Scientist: The target is a glyoxalase/fosfomycin resistance/dioxygenase domain-containing protein from Cytophagia.

Target sequence: MNNLVSIVEIPVTNNNRAVKFYESILDIEIQSIDMQGTEMGIFPSDGQSASVVLTKGEGYEPASSGVLVHLNGGEDLEPILKKVEQFGGEILLSKTLIDEENGYFALFLDSEGNRMGLHSKK

Starting minibinder: MRRRERRERARRIRAEYRAKREQALRSLIRIIEDAGDRDEAHEAGEGRTKKGRPALSGLDANEIVVVATLAYRQALAKFDREERALLRQ

Here is the predicted structure of the unmutated complex.
């Protein structure tokens, strides 16, 4: 079985702030919905990758530890990483080589205080 | 204390949660209808729906429906737990 991750929910405390953060650093458009006080920001879909959703609601608490999601940084994660602090996040680990075959990663805190990874080939 | 008071309290709790479930269903229906309208506008080559909502591709519209349905089912499960807890008091 491939694509073992179907949906990733990133907990947020302020949906508008988080939407602005991710839209700005990733240069994407996030779609917002509200289901009876559970606010969600839905990342664009390619029909094959896991859905990524920003979720504000009971039980959704941002955390700087625990499960770590590495977002796809495309060809080069550096342009994305350089925007993190501008939009209210914090760089935890600058662009770091894994190895020649597997590329690079970085770690950051998003605007909500979640620890996030970023991965790219270059 | 009195059985009549307990039954009246139970009826109020059940009525409150029935209303919460109805509101959640209405919200889900609105979200699904909006996503469908936006997809239809996109397929027609229009940038917006008649209500002014930006058009969305079918892939993005479907993702909204899936996520909204998941959220709806979670809300129902939460309401069931809350109602059950209140009725035990």
């Amino acid at each position: 079985m491939n694509n073992l991750v179907s949906i990733v929910e990133i907990p947020v405390t302020n949906n508008n702030r988080a939407v602005k953060f991710y839209e700005s650093i990733l240069d994407i458009e996030i779609q917002s919905i509200d289901m009876q006080g559970t606010e969600m920001g839905i990342f664009p879909s390619d029909g094959q990758s896991a859905s990524v959703v920003l979720t504000k609601g009971e039980g959704y608490e941002p955390a700087s530890s625990g499960v770590l999601v590495h977002l796809n940084g495309g060809e080069d994660l550096e342009p994305i990483l350089k925007k993190v602090e501008q939009f209210g996040g914090e760089i935890l680990l600058s662009k770091t080589l894994i190895d020649e075959e597997n590329g690079y990663f970085a770690l950051f805190l998003d605007s909500e205080g979640n620890r996030m990874g970023l991965h790219s080939k270059k | 204390m009195r059985r009549r008071e307990r039954r009246e309290r139970a009826r109020r709790i059940r009525a409150e949660y029935r209303a919460k479930r109805e509101q959640a269903l209405r919200s889900l229906i609105r979200i699904i209808e909006d996503a469908g309208d936006r997809d239809e506008a996109h397929e027609a080559g229009e940038g917006r729906t008649k209500k002014g909502r930006p058009a969305l591709s079918g892939l993005d519209a479907n993702e909204i429906v899936v996520v909204a349905t998941l959220a709806y089912r979670q809300a129902l499960a939460k309401f069931d737990r809350e109602e059950r807890a209140l009725l035990r008091q």

All structures and binding outcomes here are predictions, with no measurements behind them.

What happens with arginine in place of the binder's Lys20, tyrosine in place of Asp60 and arginine in place of Gln74?

Colleague: The modelled interface improves, making this the running best. On the binder's second helix, Asp60 only hydrogen-bonds to the target's Ser45 backbone. Tyrosine instead bonds to the backbone of target Glu29, Gln31 and Ile42, and lies against Gln31, Ile42, Phe43 and Pro44. Arg74 keeps a hydrogen bond to the target's own Tyr60 and adds a salt bridge to its Glu9. Position 20 still just grazes target Gln36, so the other two swaps are likelier contributors.

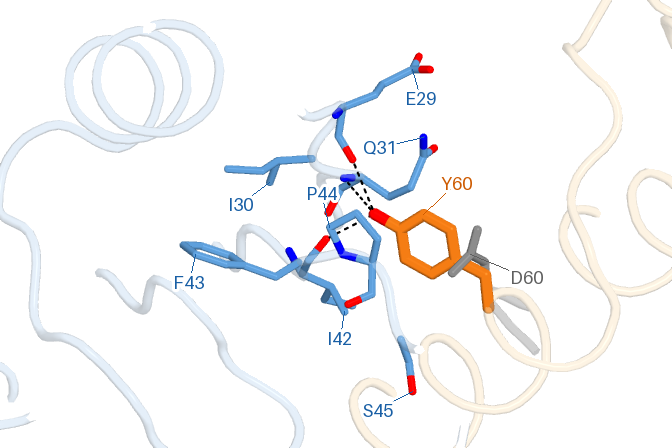
Tyrosine (orange) in place of Asp60 (gray), with target residues including Gln31, Ile42 and Pro44 in blue. The close-ups each come from a single predicted structure, whose polar contacts are dashed; a bond that most other predictions lack is treated as absent in the text.

Scientist: What about aspartate in place of Tyr60, with serine in place of Ala75?

Colleague: The modelled interface deteriorates sharply, and no reliable binding arrangement emerges. Ala75 has no stable contact to lose, so removing the aromatic ring is a suspect, but serine also favors helices less than alanine.

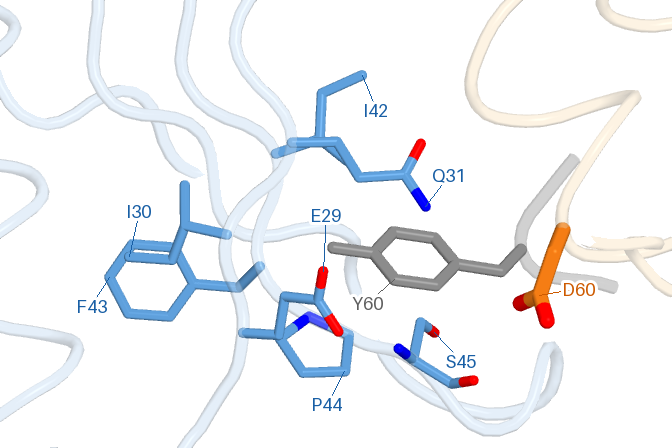
Aspartate in place of Tyr60, near target Gln31, Ile42 and Ser45.

Scientist: And methionine in place of Leu59, aspartate in place of Glu63 and isoleucine in place of Tyr72?

Colleague: It deteriorates severely, leaving the binder's placement uncertain. In the running best, Leu59 touches target Gly47, Tyr72 rests on target Met35, and Glu63 hydrogen-bonds to target Ser51 and the Ser45 backbone. Aspartate may be too short for those bonds, though any of the swaps could be responsible.

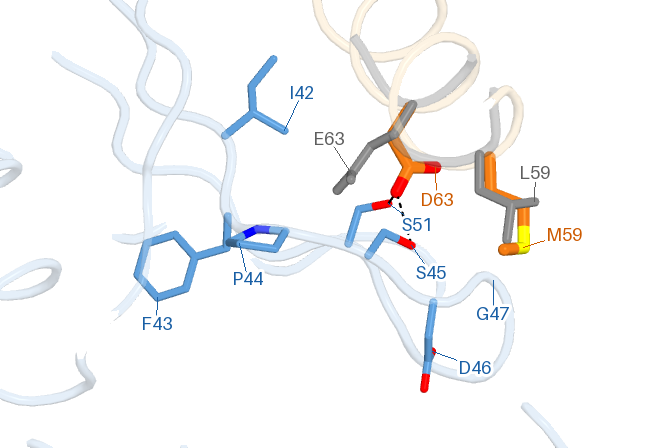
Aspartate in place of Glu63 and methionine in place of Leu59, near target Ser45, Gly47 and Ser51.

Scientist: How about asparagine in place of Gln23, serine in place of Arg38 and isoleucine in place of Ala68?

Colleague: Again there is a large deterioration, with no dependable pose. Serine probably cannot reproduce Arg38's hydrogen bond to target Gln31, and isoleucine may crowd target Ile33 and Met35, which Ala68 only brushes.

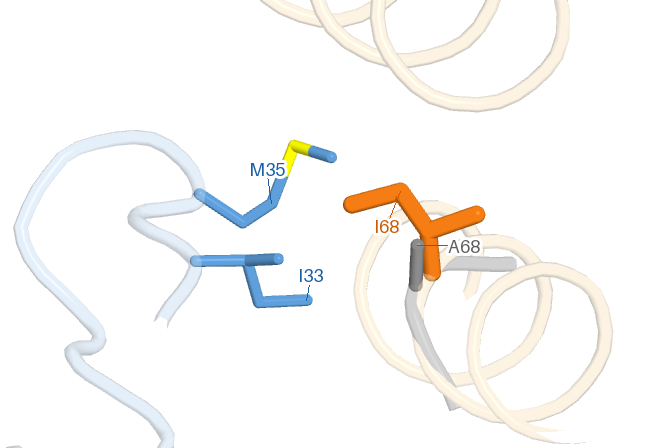
Isoleucine in place of Ala68, overlaid on the earlier pose beside target Ile33 and Met35.

Scientist: What of glutamine in place of Arg38 and methionine in place of Ala75?

Colleague: The modelled interface deteriorates greatly. This design shortens the side chain bonded to target Gln31 and enlarges one with no stable partner, but without a trustworthy pose the cause stays open.

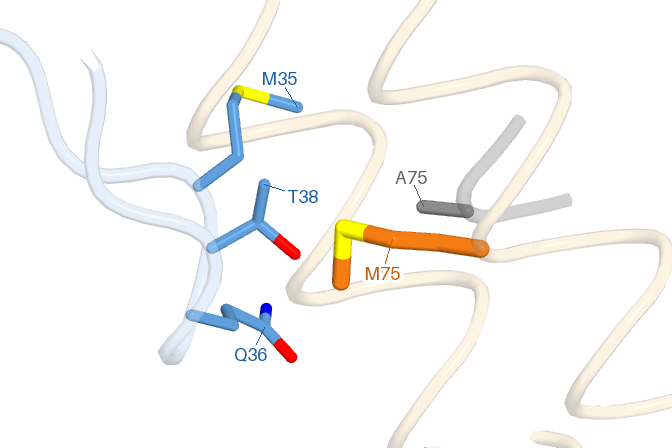
Methionine in place of Ala75, near target Met35, Gln36 and Thr38.

Scientist: Suppose we have lysine in place of both Gln23 and Leu56?

Colleague: The modelled interface deteriorates. Lys23 sits more closely against target Gln36, but the loop's Lys56 abandons leucine's contact with target Gln31. Binder Tyr60 also loses its hold on target Glu29 and Gln31, which may outweigh gains such as a salt bridge from Arg81 to target Glu58.

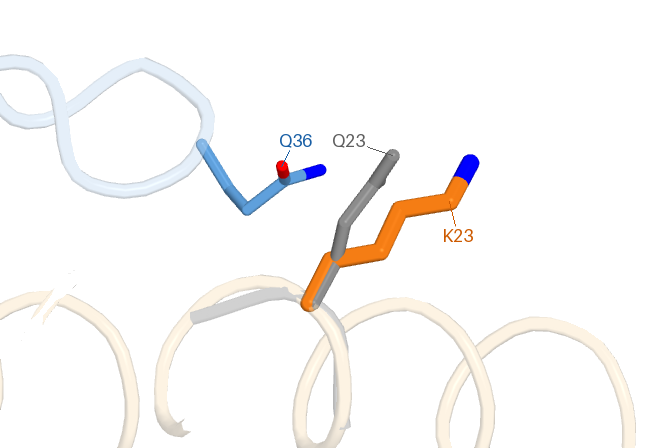
Lysine in place of Gln23 beside target Gln36, with the old binder overlaid on the new pose.

Scientist: What about asparagine in place of Glu63 and valine in place of Ala75?

Colleague: This pair improves the modelled interface and joins the running best. Asn63 keeps the hydrogen bond to target Ser51 but makes fewer contacts overall, while Val75 skims target Met35, Gln36 and Thr38. The contacts alone don't explain the gain, though shedding a charge near the target's hydrophobic Ile42 might help.

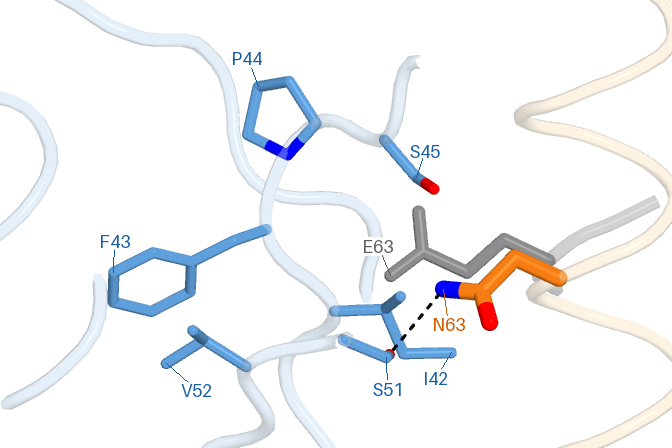
Asparagine in place of Glu63, near target Ile42, Ser45 and Ser51.

Scientist: And lysine in place of Leu56 with isoleucine in place of Val67?

Colleague: A steep deterioration follows. Lys56 again loses target Gln31, and Ile67 trades target Met40 for Ile7. The binder's first helix also loses its hydrogen bonds to target Gln36. Both designs with Lys56 fare poorly, although neither isolates it.

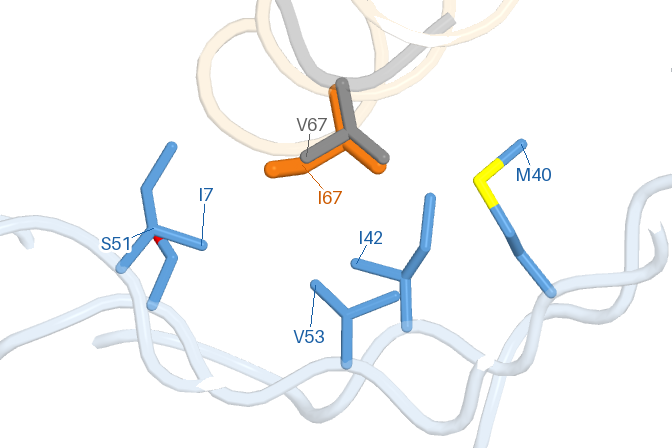
Isoleucine in place of Val67, among target Ile7, Met40, Ile42 and Val53.

Scientist: What comes of leucine in place of Ala24 and methionine in place of Ala71?

Colleague: The modelled interface deteriorates. Leu24 adds contact with target Met35 and Met71 with target Thr38, while binder Ser27 comes away from Met35. The extra bulk may disturb an already close fit.

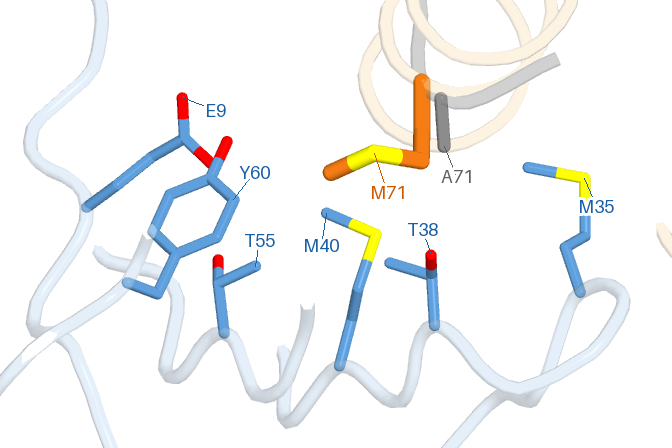
Methionine in place of Ala71, near target Met35, Thr38 and Met40.

Scientist: How about glutamate in place of both Tyr60 and Asn63, plus glutamine in place of Arg74?

Colleague: Here it deteriorates markedly. Glu60 only grazes target Pro44 and Ser45, giving up tyrosine's packing and backbone bonds. Gln74 loses the salt bridge to target Glu9, though Glu63 retains the bond to target Ser51. Making the binder more negative may also suit this acidic surface poorly.

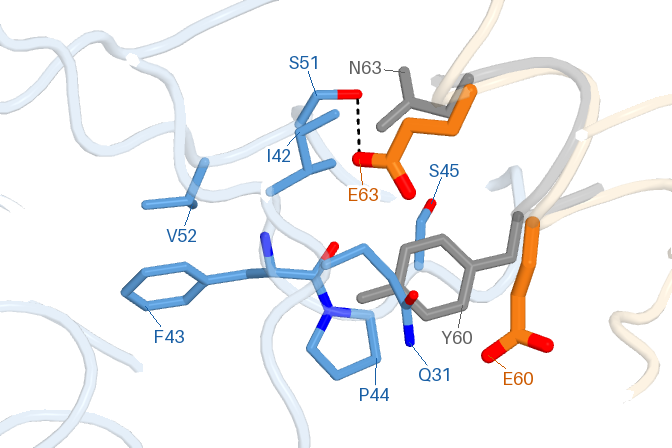
Glutamate in place of both Tyr60 and Asn63, near target Pro44, Ser45 and Ser51.

Scientist: And alanine in place of Leu59, glutamine in place of Tyr60 and phenylalanine in place of Val75?

Colleague: With these, the modelled interface deteriorates. Ala59 still touches target Asp46, and Phe75 settles against target Met35, Gln36 and Thr38. Gln60 bonds to the target backbone at Phe43 and Ser45 but no longer packs against Ile42 or Phe43, a plausible cost.

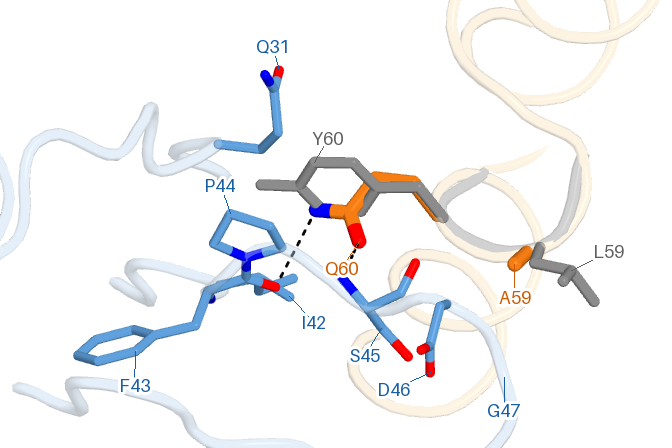
Glutamine in place of Tyr60 and alanine in place of Leu59, near target Phe43, Pro44 and Asp46.

Scientist: What about lysine in place of Leu28 and methionine in place of Ala68?

Colleague: The deterioration is large, and the binder has no convincing placement. Lysine puts a charge where leucine meets the target's oily Met35, and methionine may overfill the space beside target Ile33 and Met35. Either could be to blame.

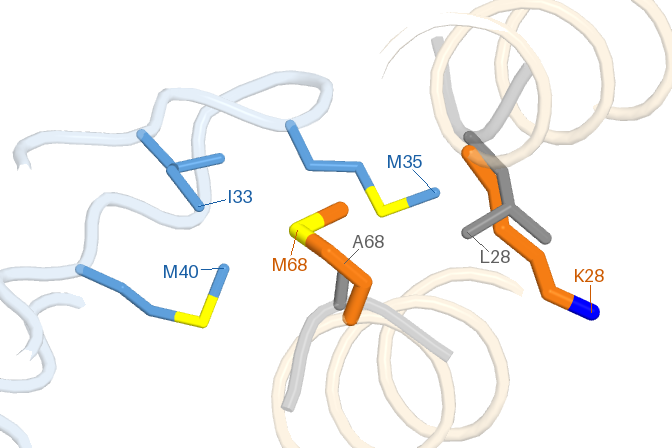
Methionine in place of Ala68 and lysine in place of Leu28, near target Ile33, Met35 and Met40.

Scientist: What happens with serine in place of Gln23, asparagine in place of Arg38 and leucine in place of Asn63?

Colleague: The modelled interface deteriorates. Ser23 still hydrogen-bonds to target Gln36, but Asn38 loses target Gln31. Leu63 touches target Ile42 and Ser51, yet its nonpolar side chain cannot keep the Ser51 hydrogen bond, which may contribute.

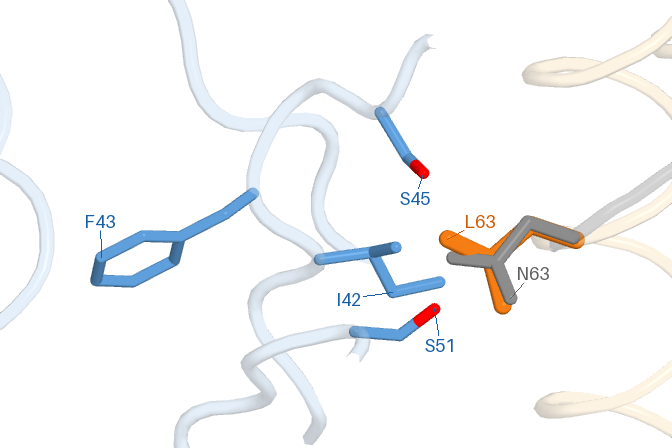
Leucine in place of Asn63, near target Ile42, Ser45 and Ser51.

Scientist: And valine in place of Leu56, aspartate in place of Tyr60 and leucine in place of Val67?

Colleague: The modelled interface holds about level, so the running best stands. Val56 retains little contact with target Gln31, and Asp60 keeps none of tyrosine's contacts, bonding to the target's Ser45 backbone instead. Leu67 exchanges target Met40 for Ile7 and may compensate. Tyrosine is evidently dispensable in this combination.

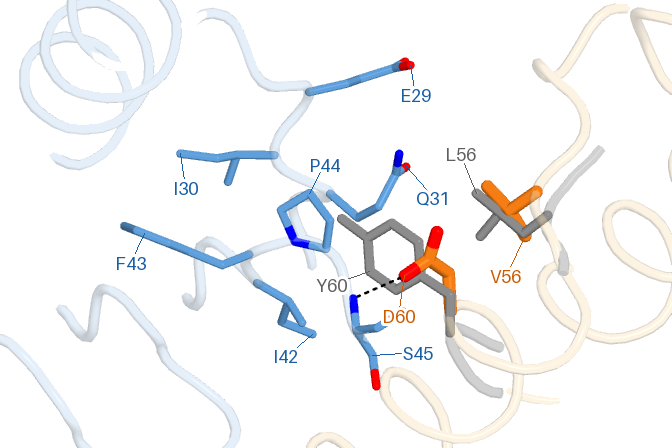
Aspartate in place of Tyr60 and valine in place of Leu56, near target Gln31, Ile42 and Ser45.

Scientist: What of tyrosine in place of Ile31, glutamate in place of Leu59 and leucine in place of Ile64?

Colleague: The modelled interface is essentially unchanged, and these swaps are not kept. Tyr31 stays on target Ile33 and adds a hydrogen bond to its neighbor Asp34's backbone. Glu59 adds contact with target Gly47, while Leu64 loses target Gln31. Gains and losses may cancel.

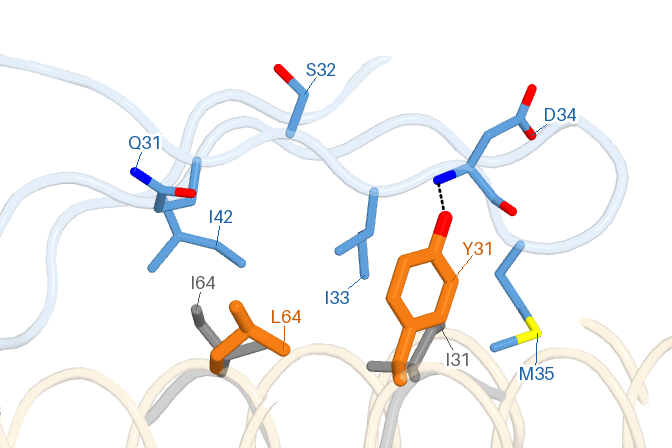
Tyrosine in place of Ile31 and leucine in place of Ile64, near target Ile33, Asp34 and Ile42.

Scientist: How about alanine in place of both Arg38 and Leu59?

Colleague: The modelled interface improves, and both carry forward. Ala38 gives up the hydrogen bond to target Gln31, while Ala59 still meets target Asp46. These contacts don't account for the gain, though alanine does favor helices and has no flexible side chain to immobilize.

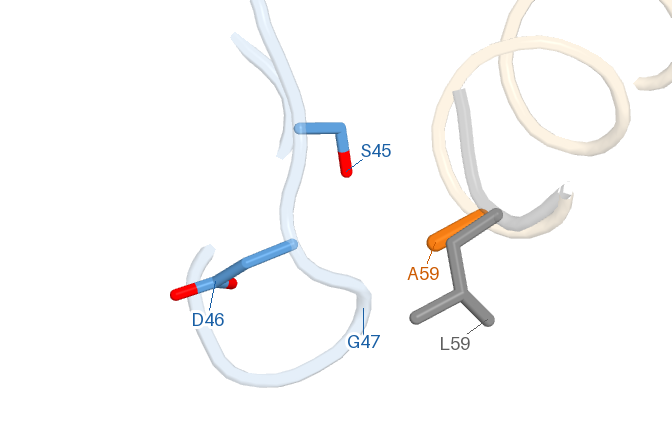
Alanine in place of Leu59, beside target Ser45, Asp46 and Gly47.

Scientist: And leucine in place of Val67 with glycine in place of Ala68?

Colleague: Together they improve the modelled interface, giving a new running best. Leu67 keeps target Ile42 and Val53 and reaches Ile7 instead of Met40, perhaps fitting these hydrophobic strands better. Gly68, like alanine, only brushes target Ile33 and Met35, and binder Ala24 loses target Gln36. Neither swap is tested alone.

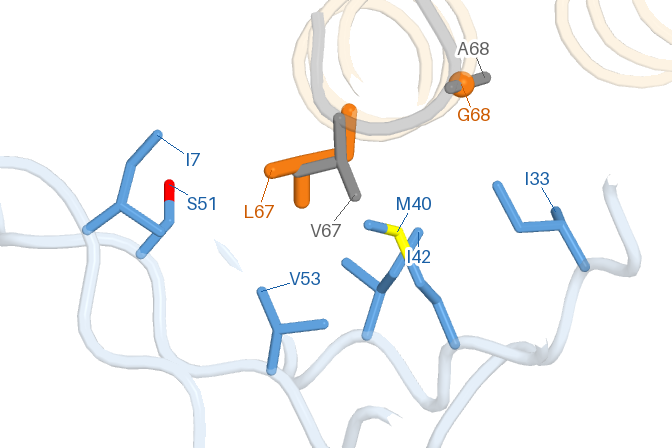
Leucine in place of Val67 and glycine in place of Ala68, near target Ile7, Ile33, Ile42 and Val53.

Scientist: Which design is best overall?

Colleague: That one, whose modelled interface is confidently predicted and greatly improved over the start. It carries Arg20, Ala38, Ala59, Tyr60, Asn63, Leu67, Gly68, Arg74 and Val75.

Final sequence: MRRRERRERARRIRAEYRARREQALRSLIRIIEDAGDADEAHEAGEGRTKKGRPALSGAYANNIVVLGTLAYRRVLAKFDREERALLRQ

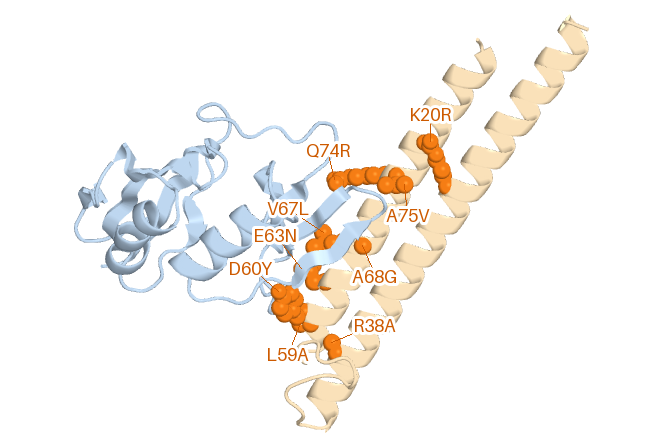
The final complex, with the target pale blue, the binder pale orange and side chains changed from the start as orange spheres.

Scientist: So what does this target want from a binder?

Colleague: The predictions favor hydrophobic cover for its strands. Binder Ile64 and Leu67 together cover target Ile7, Ile42 and Val53, and binder Ile31 meets target Ile33. Binder Leu28, Ala71, Tyr72 and Val75 surround target Met35.

Around that core, they favor tyrosine at 60 for packing and backbone hydrogen bonds, a neutral polar residue at 63 for target Ser51, and arginine at 74 for target Glu9 and Tyr60. Leucine at 56 suits target Gln31, and alanine suffices at 38 and 59.

Designs with lysine at 28 or 56, or with more bulk at 68 or at 24 and 71 together, are predicted to bind less well. Because the swaps come in groups, each preference is an inference, but the predictions favor keeping 28 and 56 nonpolar and 24, 68 and 71 small.